The target is a YlxR domain-containing protein from Actinomycetes, and the binder is an antibody Fv. The site comprises Ser17 to Leu20, Pro31, Leu33, Pro46 to Glu49, Asn52, and the C-terminal stretch from Gln76 to Gly80. All structures and binding outcomes here are computed predictions, not measurements.

Target sequence: MEPVRTCIGCRQRSEKSALLRVIEVDGRVEPDLSGSAPGRGAWLHPTPECCNEAVKRRAFGRALRAEITNTDTITQRLNG

Starting Fv: VH: EVQLVESGGGLVQPKGSLKLSCAASGFTFSDYNMNWVRQAPGKGLEWVARIVSLGKIVVTYYADSVKDRFTISRDDSQSMLYLQMNNLKTEDTAMYYCVRYEKGYWGQGTSVTVSS VL: DIQMTQSPASLSASVGETVTITCRASGNIDKYLAWFQQKQGKSPQLLVYNANKLADGVPSRFSGSGSGTQYSLKINSLQPEDFGSYYCQHSYLLPWTFGGGTKLEIK

The two are predicted to dock like this:
Amino acid sequence: MEPVRTCIGCRQRSEKSALLRVIEVDGRVEPDLSGSAPGRGAWLHPTPECCNEAVKRRAFGRALRAEITNTDTITQRLNG
Amino acid sequence: EVQLVESGGGLVQPKGSLKLSCAASGFTFSDYNMNWVRQAPGKGLEWVARIVSLGKIVVTYYADSVKDRFTISRDDSQSMLYLQMNNLKTEDTAMYYCVRYEKGYWGQGTSVTVSS
Amino acid sequence: DIQMTQSPASLSASVGETVTITCRASGNIDKYLAWFQQKQGKSPQLLVYNANKLADGVPSRFSGSGSGTQYSLKINSLQPEDFGSYYCQHSYLLPWTFGGGTKLEIK
């Protein structure tokens, strides 16, 4: 069975291996590079389009159930 | 302190191959996505390829003009970025730059000339 | 794909003048736009990112503006070291594309 998650940017289902897990740290959205950081996570295609859409829709805060005050780290990591 | 130094350019005949290298220093190479951008003589800039490395995720992207002919790769243990160029065409003649787009770091470039 | 149309292709101006270079995207890029300067024989250098933010070390006489599909780079009080080529580039979605460039020559 292939684990499947929904991308919070484009809202399409994908295999977990094609998605980046992100987490909230002190109001920032950060990539969970290990995939195993504790706490609530959300899943995102590692593309500029999906990251930018998630920012535009304020999807990170909703998915992580946290107040997000800084998306610069994740956008710089994916768009840079 | 950030330095990107390209090498491996030269003169090659059409349908030939070349492998470009980029030695990176001054930053934790594995934390950054990397790109190749080229500039034909007297022309503008063209993005060529991108490699995204985010933990266990490694994904590559190519401009249509080079897809299926070029392969971008990286060796994080040696802080090296590569571009394998196969089936070269005269329109591939350009200065090739190694680029870390985050904060705008570019190497000095390496010249590739594809000519009979 | 999003195409960037940059104008003018070339520009001649005197030291002390103010110049403006424009880029139009064929679709919305939501301020994911950068400006680069390339001096002859050198690699490009980042001037502006996210449409209006100056990169570290860039003089304040440079400024970027715009939203949606239309963007501009303004250089106030042109200096001799400002001549060279200028490129816009979007990072909104792949493929990333550059404008055709503007060659700025000092009279």

Numbering is sequential along each chain. Binder residues are marked heavy-chain or light-chain, and unmarked residues belong to the target. Each step is compared with the reference, the best design so far, which is initially the starting Fv.

## Step 1

The interface after heavy-chain G55Y + Y101F and light-chain Y32F is predicted to be more stable. Light-chain Phe32 gives up the tyrosine's hydrogen bond to Asn52 but packs against Asn52, Val55 and Thr75. Heavy-chain Tyr55 covers Leu33, Ser34 and Gly35, where glycine only grazed Leu33, and heavy-chain Phe101 keeps the Gly80 contact. Broader packing may outweigh the lost bond. This design becomes the reference.

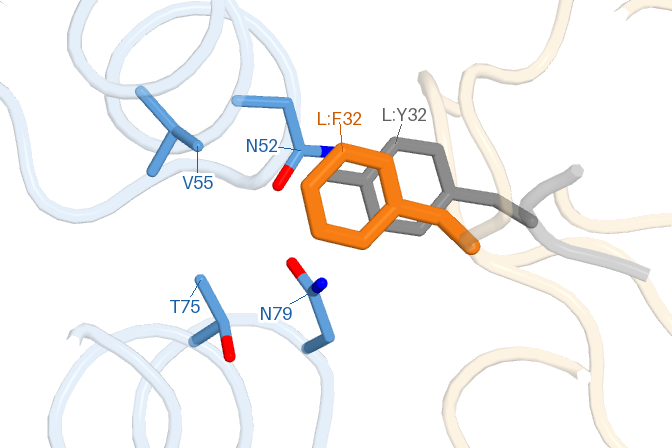
Light-chain Y32F beside Asn52, Val55 and Thr75, with the old side chain gray, the new one orange and target residues blue. Here and below, any dashes link polar atoms that lie close in one sampled model; the discussion ignores those that don't recur across predictions.

## Step 2

With heavy-chain L54W + F101L and light-chain Y92I, the binder is predicted to bind less tightly. Heavy-chain Trp54 in CDR-H2 adds Leu33 and Leu78 to the leucine's Leu20 and Arg77 contacts, and heavy-chain Leu101 still meets Gly80. Light-chain Ile92 keeps its backbone hydrogen bond to Asn52 but stops packing there, a possible cost. The reference stands.

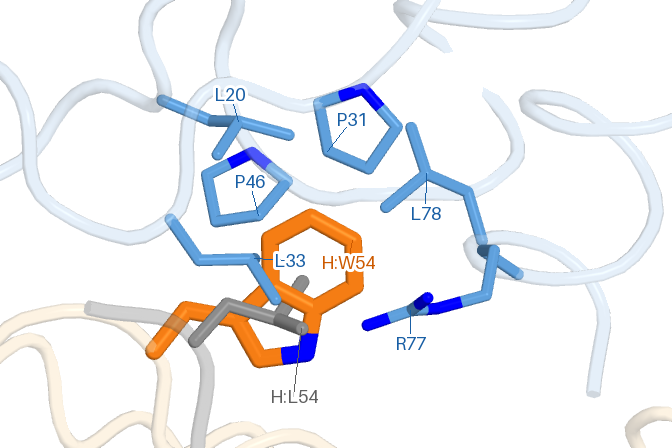
Heavy-chain L54W near Leu20, Leu33, Arg77 and Leu78.

## Step 3

Under heavy-chain L54F + Y55G + I57L, predicted affinity moves upward. Heavy-chain Phe54 extends beyond Leu20 and Arg77 to Pro31, Leu33, Pro46 and Leu78, a largely nonpolar patch suited to a phenyl ring. This probably offsets the packing surrendered as heavy-chain position 55 reverts to glycine. Heavy-chain Leu57 holds Ala18, Leu20 and Pro46 but loses Leu19. All three replacements carry forward.

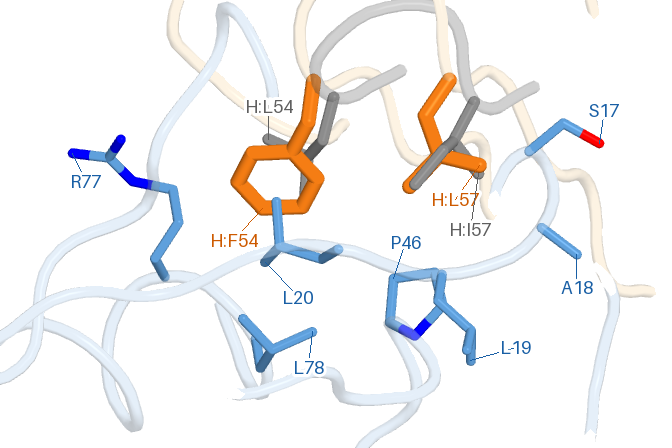
Heavy-chain L54F + I57L near Ala18, Leu20, Pro46 and Leu78.

## Step 4

With heavy-chain N35T + F54Q, the modelled complex seems far more loosely bound. Heavy-chain Gln54 retains only Leu33 and Arg77, and its polar amide is presumably a poor match for the leucines and prolines around it. Heavy-chain Thr35 loses a marginal Gly80 contact. Neither replacement is kept.

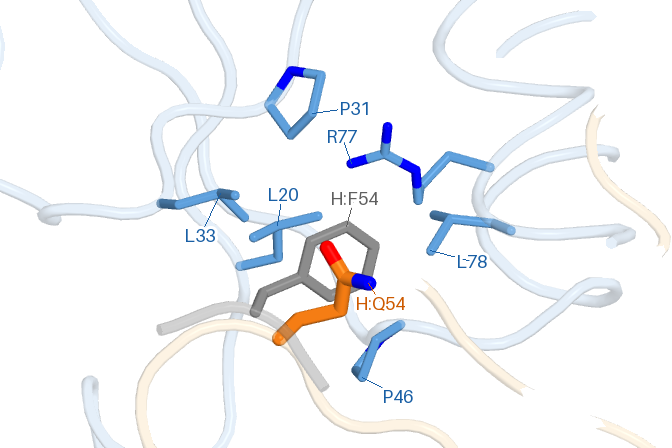
Heavy-chain F54Q near Leu20, Pro31, Leu33 and Leu78.

## Step 5

On testing heavy-chain V52T and light-chain N50H, predicted binding drops. Threonine resembles valine in shape, yet heavy-chain Thr52 no longer packs on Pro46, perhaps because its hydroxyl suits the proline ring less well than a methyl. Light-chain His50 loses faint contacts with Asp72 and Thr75. The reference is unchanged.

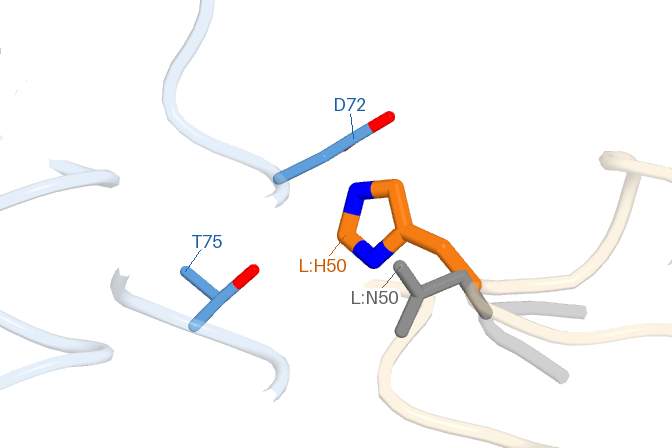
Light-chain N50H near Asp72 and Thr75.

## Step 6

The interface after heavy-chain R50K and light-chain F32R + N50Y is predicted to be much less stable. Heavy-chain Lys50 preserves the arginine's hydrogen bonds to the Leu78 and Gly80 backbone. Light-chain Arg32, however, only brushes Asn52 and Thr75, where the phenyl ring packed, and light-chain Tyr50 makes no lasting contact. Heavy-chain Glu102 also loses its salt bridge to Arg77. These losses may together explain the decline, and the variant is discarded.

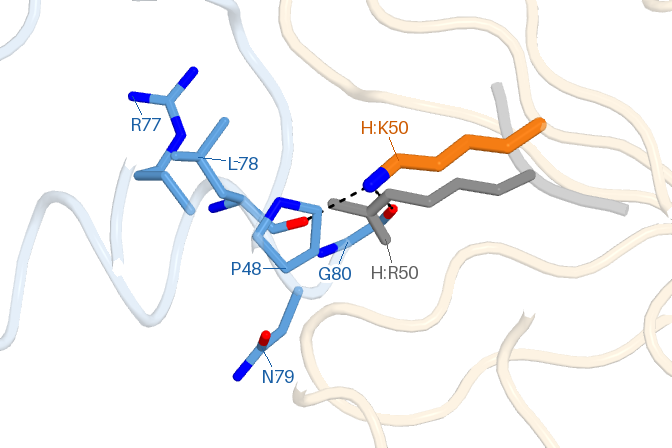
Heavy-chain R50K beside Arg77, Leu78 and Gly80.

## Step 7

With heavy-chain D31E + L57Y and light-chain D30F, the binder appears in the model to bind far less tightly. Heavy-chain Glu31 gains packing on Leu33, and light-chain Phe30 on Lys56. But heavy-chain Tyr57 loses Leu20, and nearby heavy-chain Phe54 lets go of Pro31, Arg77 and Leu78, suggesting that the bulkier ring disturbs CDR-H2. The reference stands.

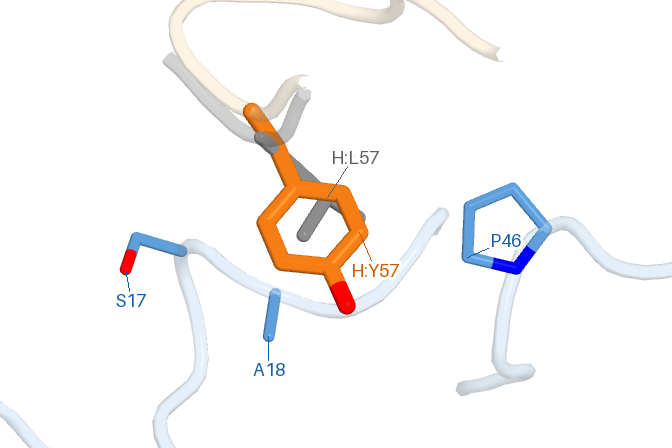
Heavy-chain L57Y near Ser17, Ala18 and Pro46, with the old binder superposed on the new pose.

## Step 8

Under heavy-chain K103G and light-chain K53N, computed affinity moves upward. Heavy-chain position 103 makes no stable contact before or after, and light-chain Asn53 forfeits the lysine's salt bridge to Asp72, so the replaced residues' contacts do not explain the gain. The effect may be indirect: heavy-chain Arg50 adds a hydrogen bond to the Arg77 backbone, while heavy-chain Leu57 reaches Leu19 and heavy-chain Val59 reaches Pro46. This becomes the reference.

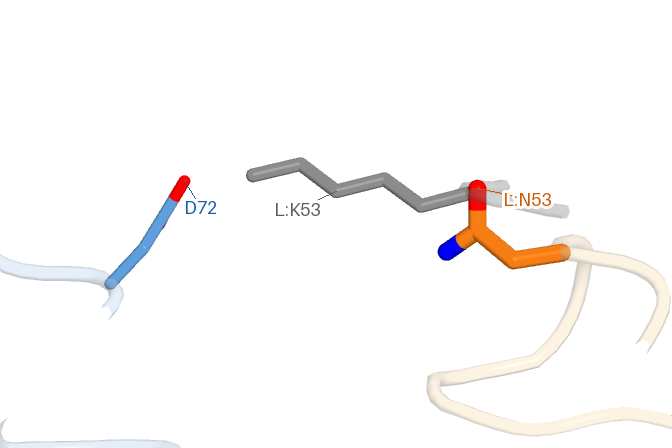
Light-chain K53N near Asp72.

## Step 9

With heavy-chain N35W + R50Y, the complex is predicted to be much more loosely bound. Heavy-chain Tyr50 still bonds to the backbone of Arg77 and Leu78 but not Gly80, and heavy-chain Trp35 only grazes Asn79. A neutral phenol probably serves this cluster of backbone oxygens less well than a guanidinium group. Both replacements are dropped.

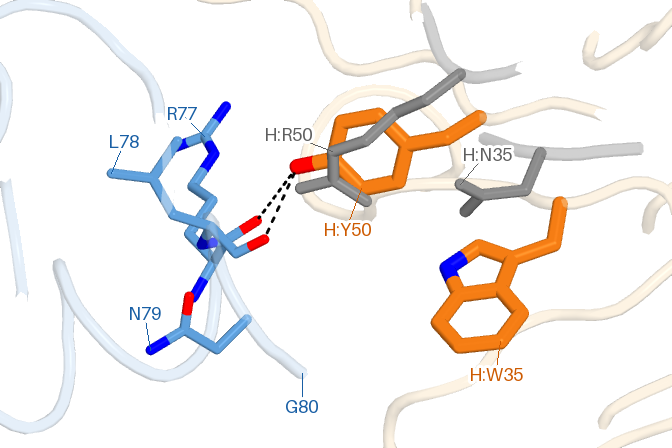
Heavy-chain N35W + R50Y beside Arg77, Leu78, Asn79 and Gly80.

## Step 10

On testing heavy-chain N33L + V52D + F54I, predicted binding drops sharply, and the variant cannot be placed reliably on the target. Its contacts are therefore unknown. The replacements remove the heavy-chain Asn33 amide that bonded to the Arg77 backbone, introduce a charge where valine met Pro46, and shorten the side chain facing Leu20 and Leu78. Any could contribute, and none is kept.

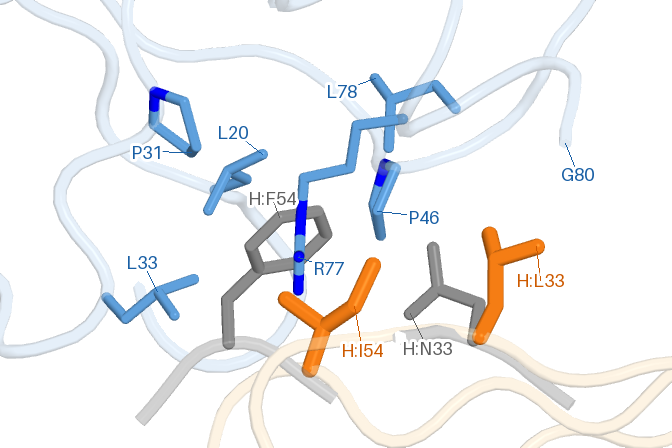
Heavy-chain N33L + F54I with Leu20, Arg77 and Leu78.

## Step 11

The modelled interface after heavy-chain D31I + E102T and light-chain L94Y is far less stable. Heavy-chain Glu102 in CDR-H3 packed against Gln76, Arg77 and Gly80 and formed a salt bridge with Arg77. The short, neutral threonine keeps only glancing contacts. Light-chain Tyr94 loses both Pro48 packing and a backbone hydrogen bond to Glu49, whereas heavy-chain Ile31 preserves its backbone bond to Arg77. The reference stands.

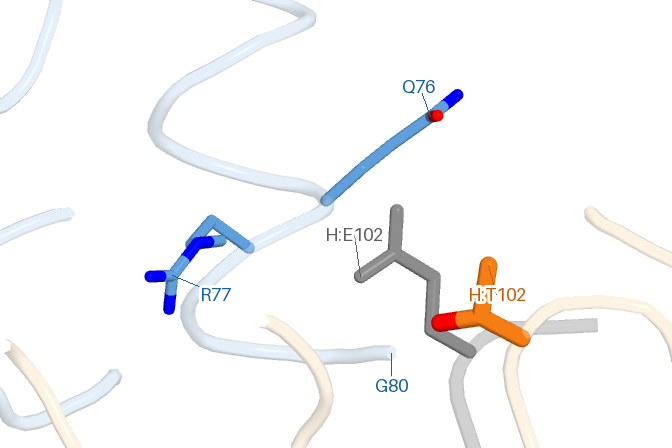
Heavy-chain E102T beside Gln76, Arg77 and Gly80.

## Step 12

With light-chain S91R + W96Y, the binder is expected to bind less tightly. Both CDR-L3 positions gain hydrogen bonds to Asn79, but light-chain Tyr96 packs only on Pro48, where tryptophan also covered Asn79 and Gly80. The new bonds apparently do not repay the lost packing, and the pair is discarded.

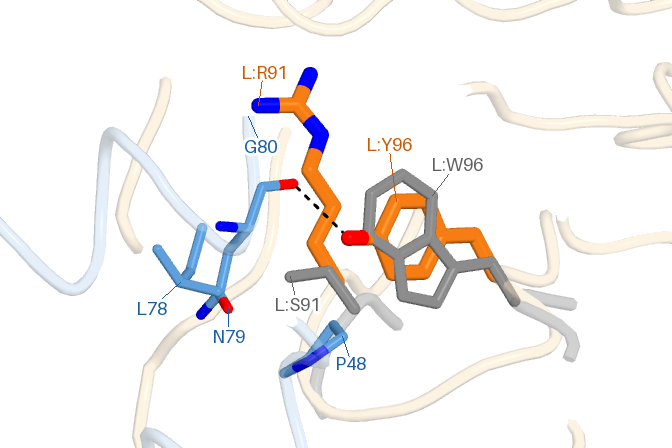
Light-chain S91R + W96Y near Pro48, Asn79 and Gly80.

## Step 13

Under heavy-chain F101L and light-chain Y92M + W96L, predicted affinity moves downward. Heavy-chain Leu101 and light-chain Met92 preserve their predecessors' contacts with Gly80 and Asn52, respectively. Light-chain Leu96 makes no persistent contact, again suggesting that spanning Pro48, Asn79 and Gly80 takes a broad indole ring. The reference is retained.

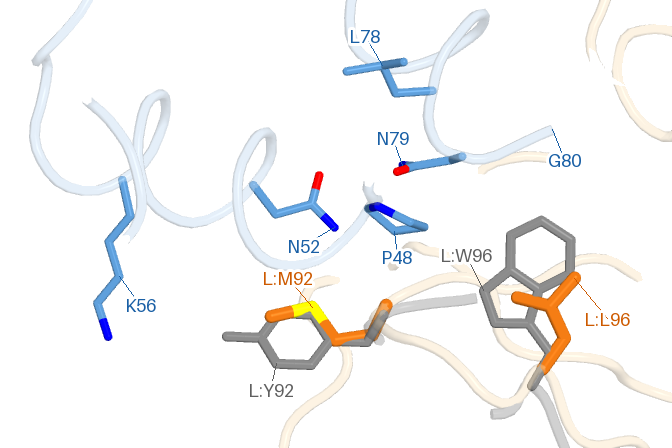
Light-chain Y92M + W96L near Pro48, Asn52, Asn79 and Gly80.

## Step 14

With heavy-chain F54L and light-chain Y92F + L93Q, the modelled complex seems far more loosely bound. Heavy-chain Leu54 loses Pro31, and neighbouring CDR-H2 contacts with Ala18, Pro46 and the Arg77 backbone lapse, although new hydrogen bonds form elsewhere. Light-chain Phe92 and Gln93 still meet Asn52 and Glu49. These modest changes only partly explain so large a fall. Nothing carries forward.

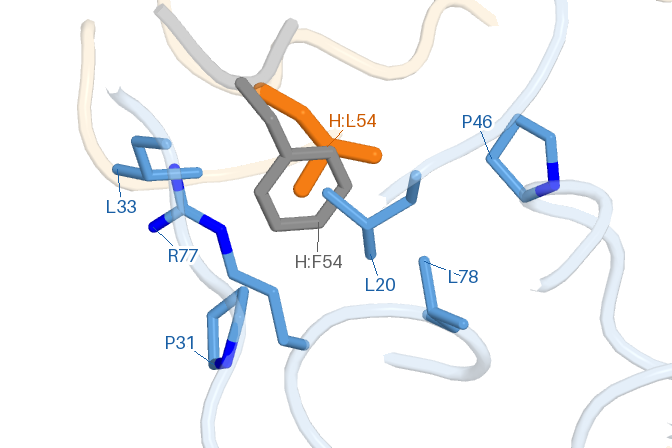
Heavy-chain F54L near Leu20, Pro31, Leu33 and Leu78.

## Step 15

On testing heavy-chain Y32V + N33Y + V52S, binding drops steeply in the model. The binder shifts on the target. Heavy-chain Tyr33 trades the asparagine's bond to the Arg77 backbone for one to the Pro46 backbone and packs on Leu78, its bulk possibly driving the shift. Heavy-chain Ser52 loses Pro46, and heavy-chain Val32 loses a faint Arg77 contact. The reference stands.

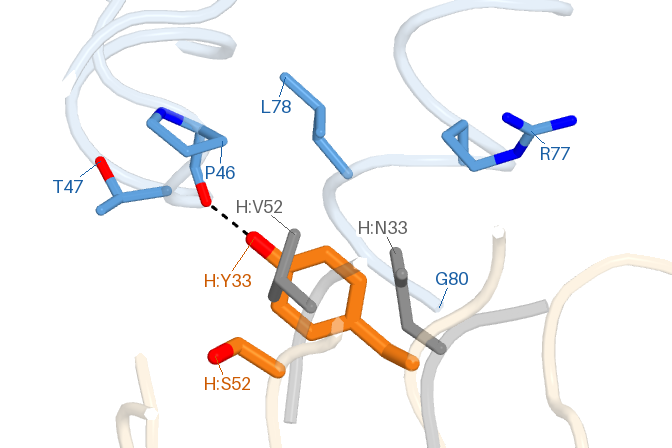
Heavy-chain N33Y + V52S near Pro46, Arg77 and Leu78.

## Step 16

The interface after heavy-chain V52L and light-chain F32H + Y92A is computed to be much less stable. Heavy-chain Leu52 still packs on Pro46. Light-chain His32 keeps Asn52 but loses Asn79, and light-chain Ala92 retains only its backbone bond to Asn52. Thinner packing around these asparagines is a plausible cause. The variant is set aside.

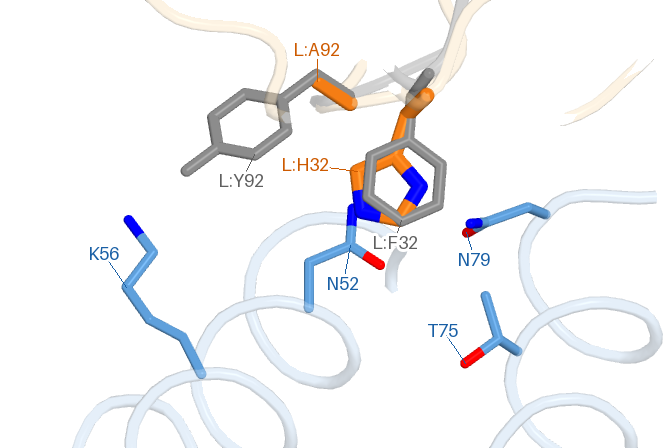
Light-chain F32H + Y92A near Asn52 and Asn79.

## Step 17

With heavy-chain R50L + F54Y and light-chain W96L, the binder is predicted to bind far less tightly, and no trustworthy binding pose emerges. Leucine cannot reproduce the side-chain hydrogen bonds of heavy-chain Arg50, heavy-chain Tyr54 adds a hydroxyl at a mostly nonpolar patch, and the light-chain indole is gone. Their separate effects are unresolved, and the reference stands.

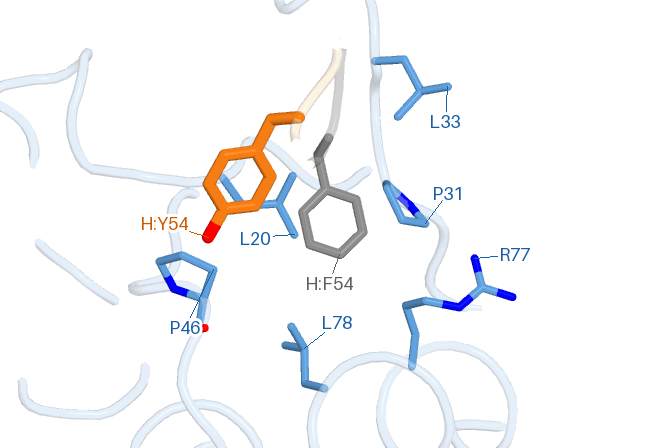
Heavy-chain F54Y near Leu20, Pro31 and Leu78, with the variant superposed on the earlier design's pose.

## Resulting design

The best design is that of step 8, carrying heavy-chain L54F + I57L + Y101F + K103G and light-chain Y32F + K53N. It is predicted to bind far more tightly than the starting Fv, with a confidently modelled interface.

Final Fv: VH: EVQLVESGGGLVQPKGSLKLSCAASGFTFSDYNMNWVRQAPGKGLEWVARIVSFGKLVVTYYADSVKDRFTISRDDSQSMLYLQMNNLKTEDTAMYYCVRFEGGYWGQGTSVTVSS VL: DIQMTQSPASLSASVGETVTITCRASGNIDKFLAWFQQKQGKSPQLLVYNANNLADGVPSRFSGSGSGTQYSLKINSLQPEDFGSYYCQHSYLLPWTFGGGTKLEIK

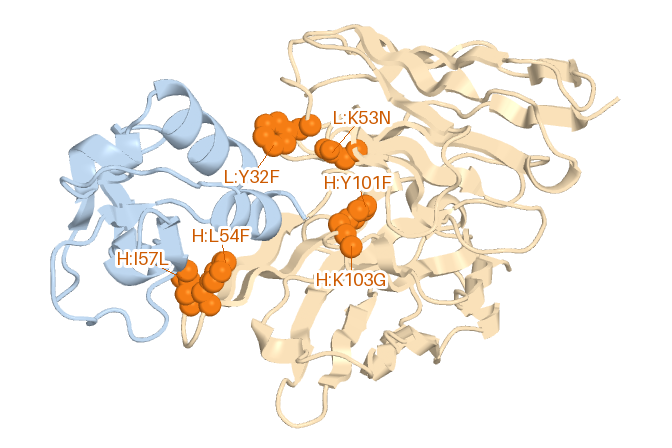
The final complex, with the target pale blue, the binder pale orange and side chains differing from the start as orange spheres.

Because every step combines replacements, individual preferences remain inferences. On the patch around Leu20, Pro31, Leu33 and Leu78, the predictions favor phenylalanine at heavy-chain position 54, supported by aliphatic heavy-chain Val52 on Pro46 and heavy-chain Leu57 on Ala18 to Leu20. At the target's C-terminal stretch, they favor backbone hydrogen-bond donors, heavy-chain Asn33 and Arg50, with acidic heavy-chain Glu102 opposite Arg77. They also favor broad rings: light-chain Trp96 across Pro48, Asn79 and Gly80, and light-chain Phe32 and Tyr92 against Asn52. Light-chain Leu94 adds packing on Pro48, whereas the salt bridge to Asp72 appears dispensable.

The predictions disfavor polar side chains at heavy-chain positions 52 and 54, bulky rings at heavy-chain positions 33 and 57, smaller residues at light-chain position 96, and removal of the charges at heavy-chain positions 50 and 102.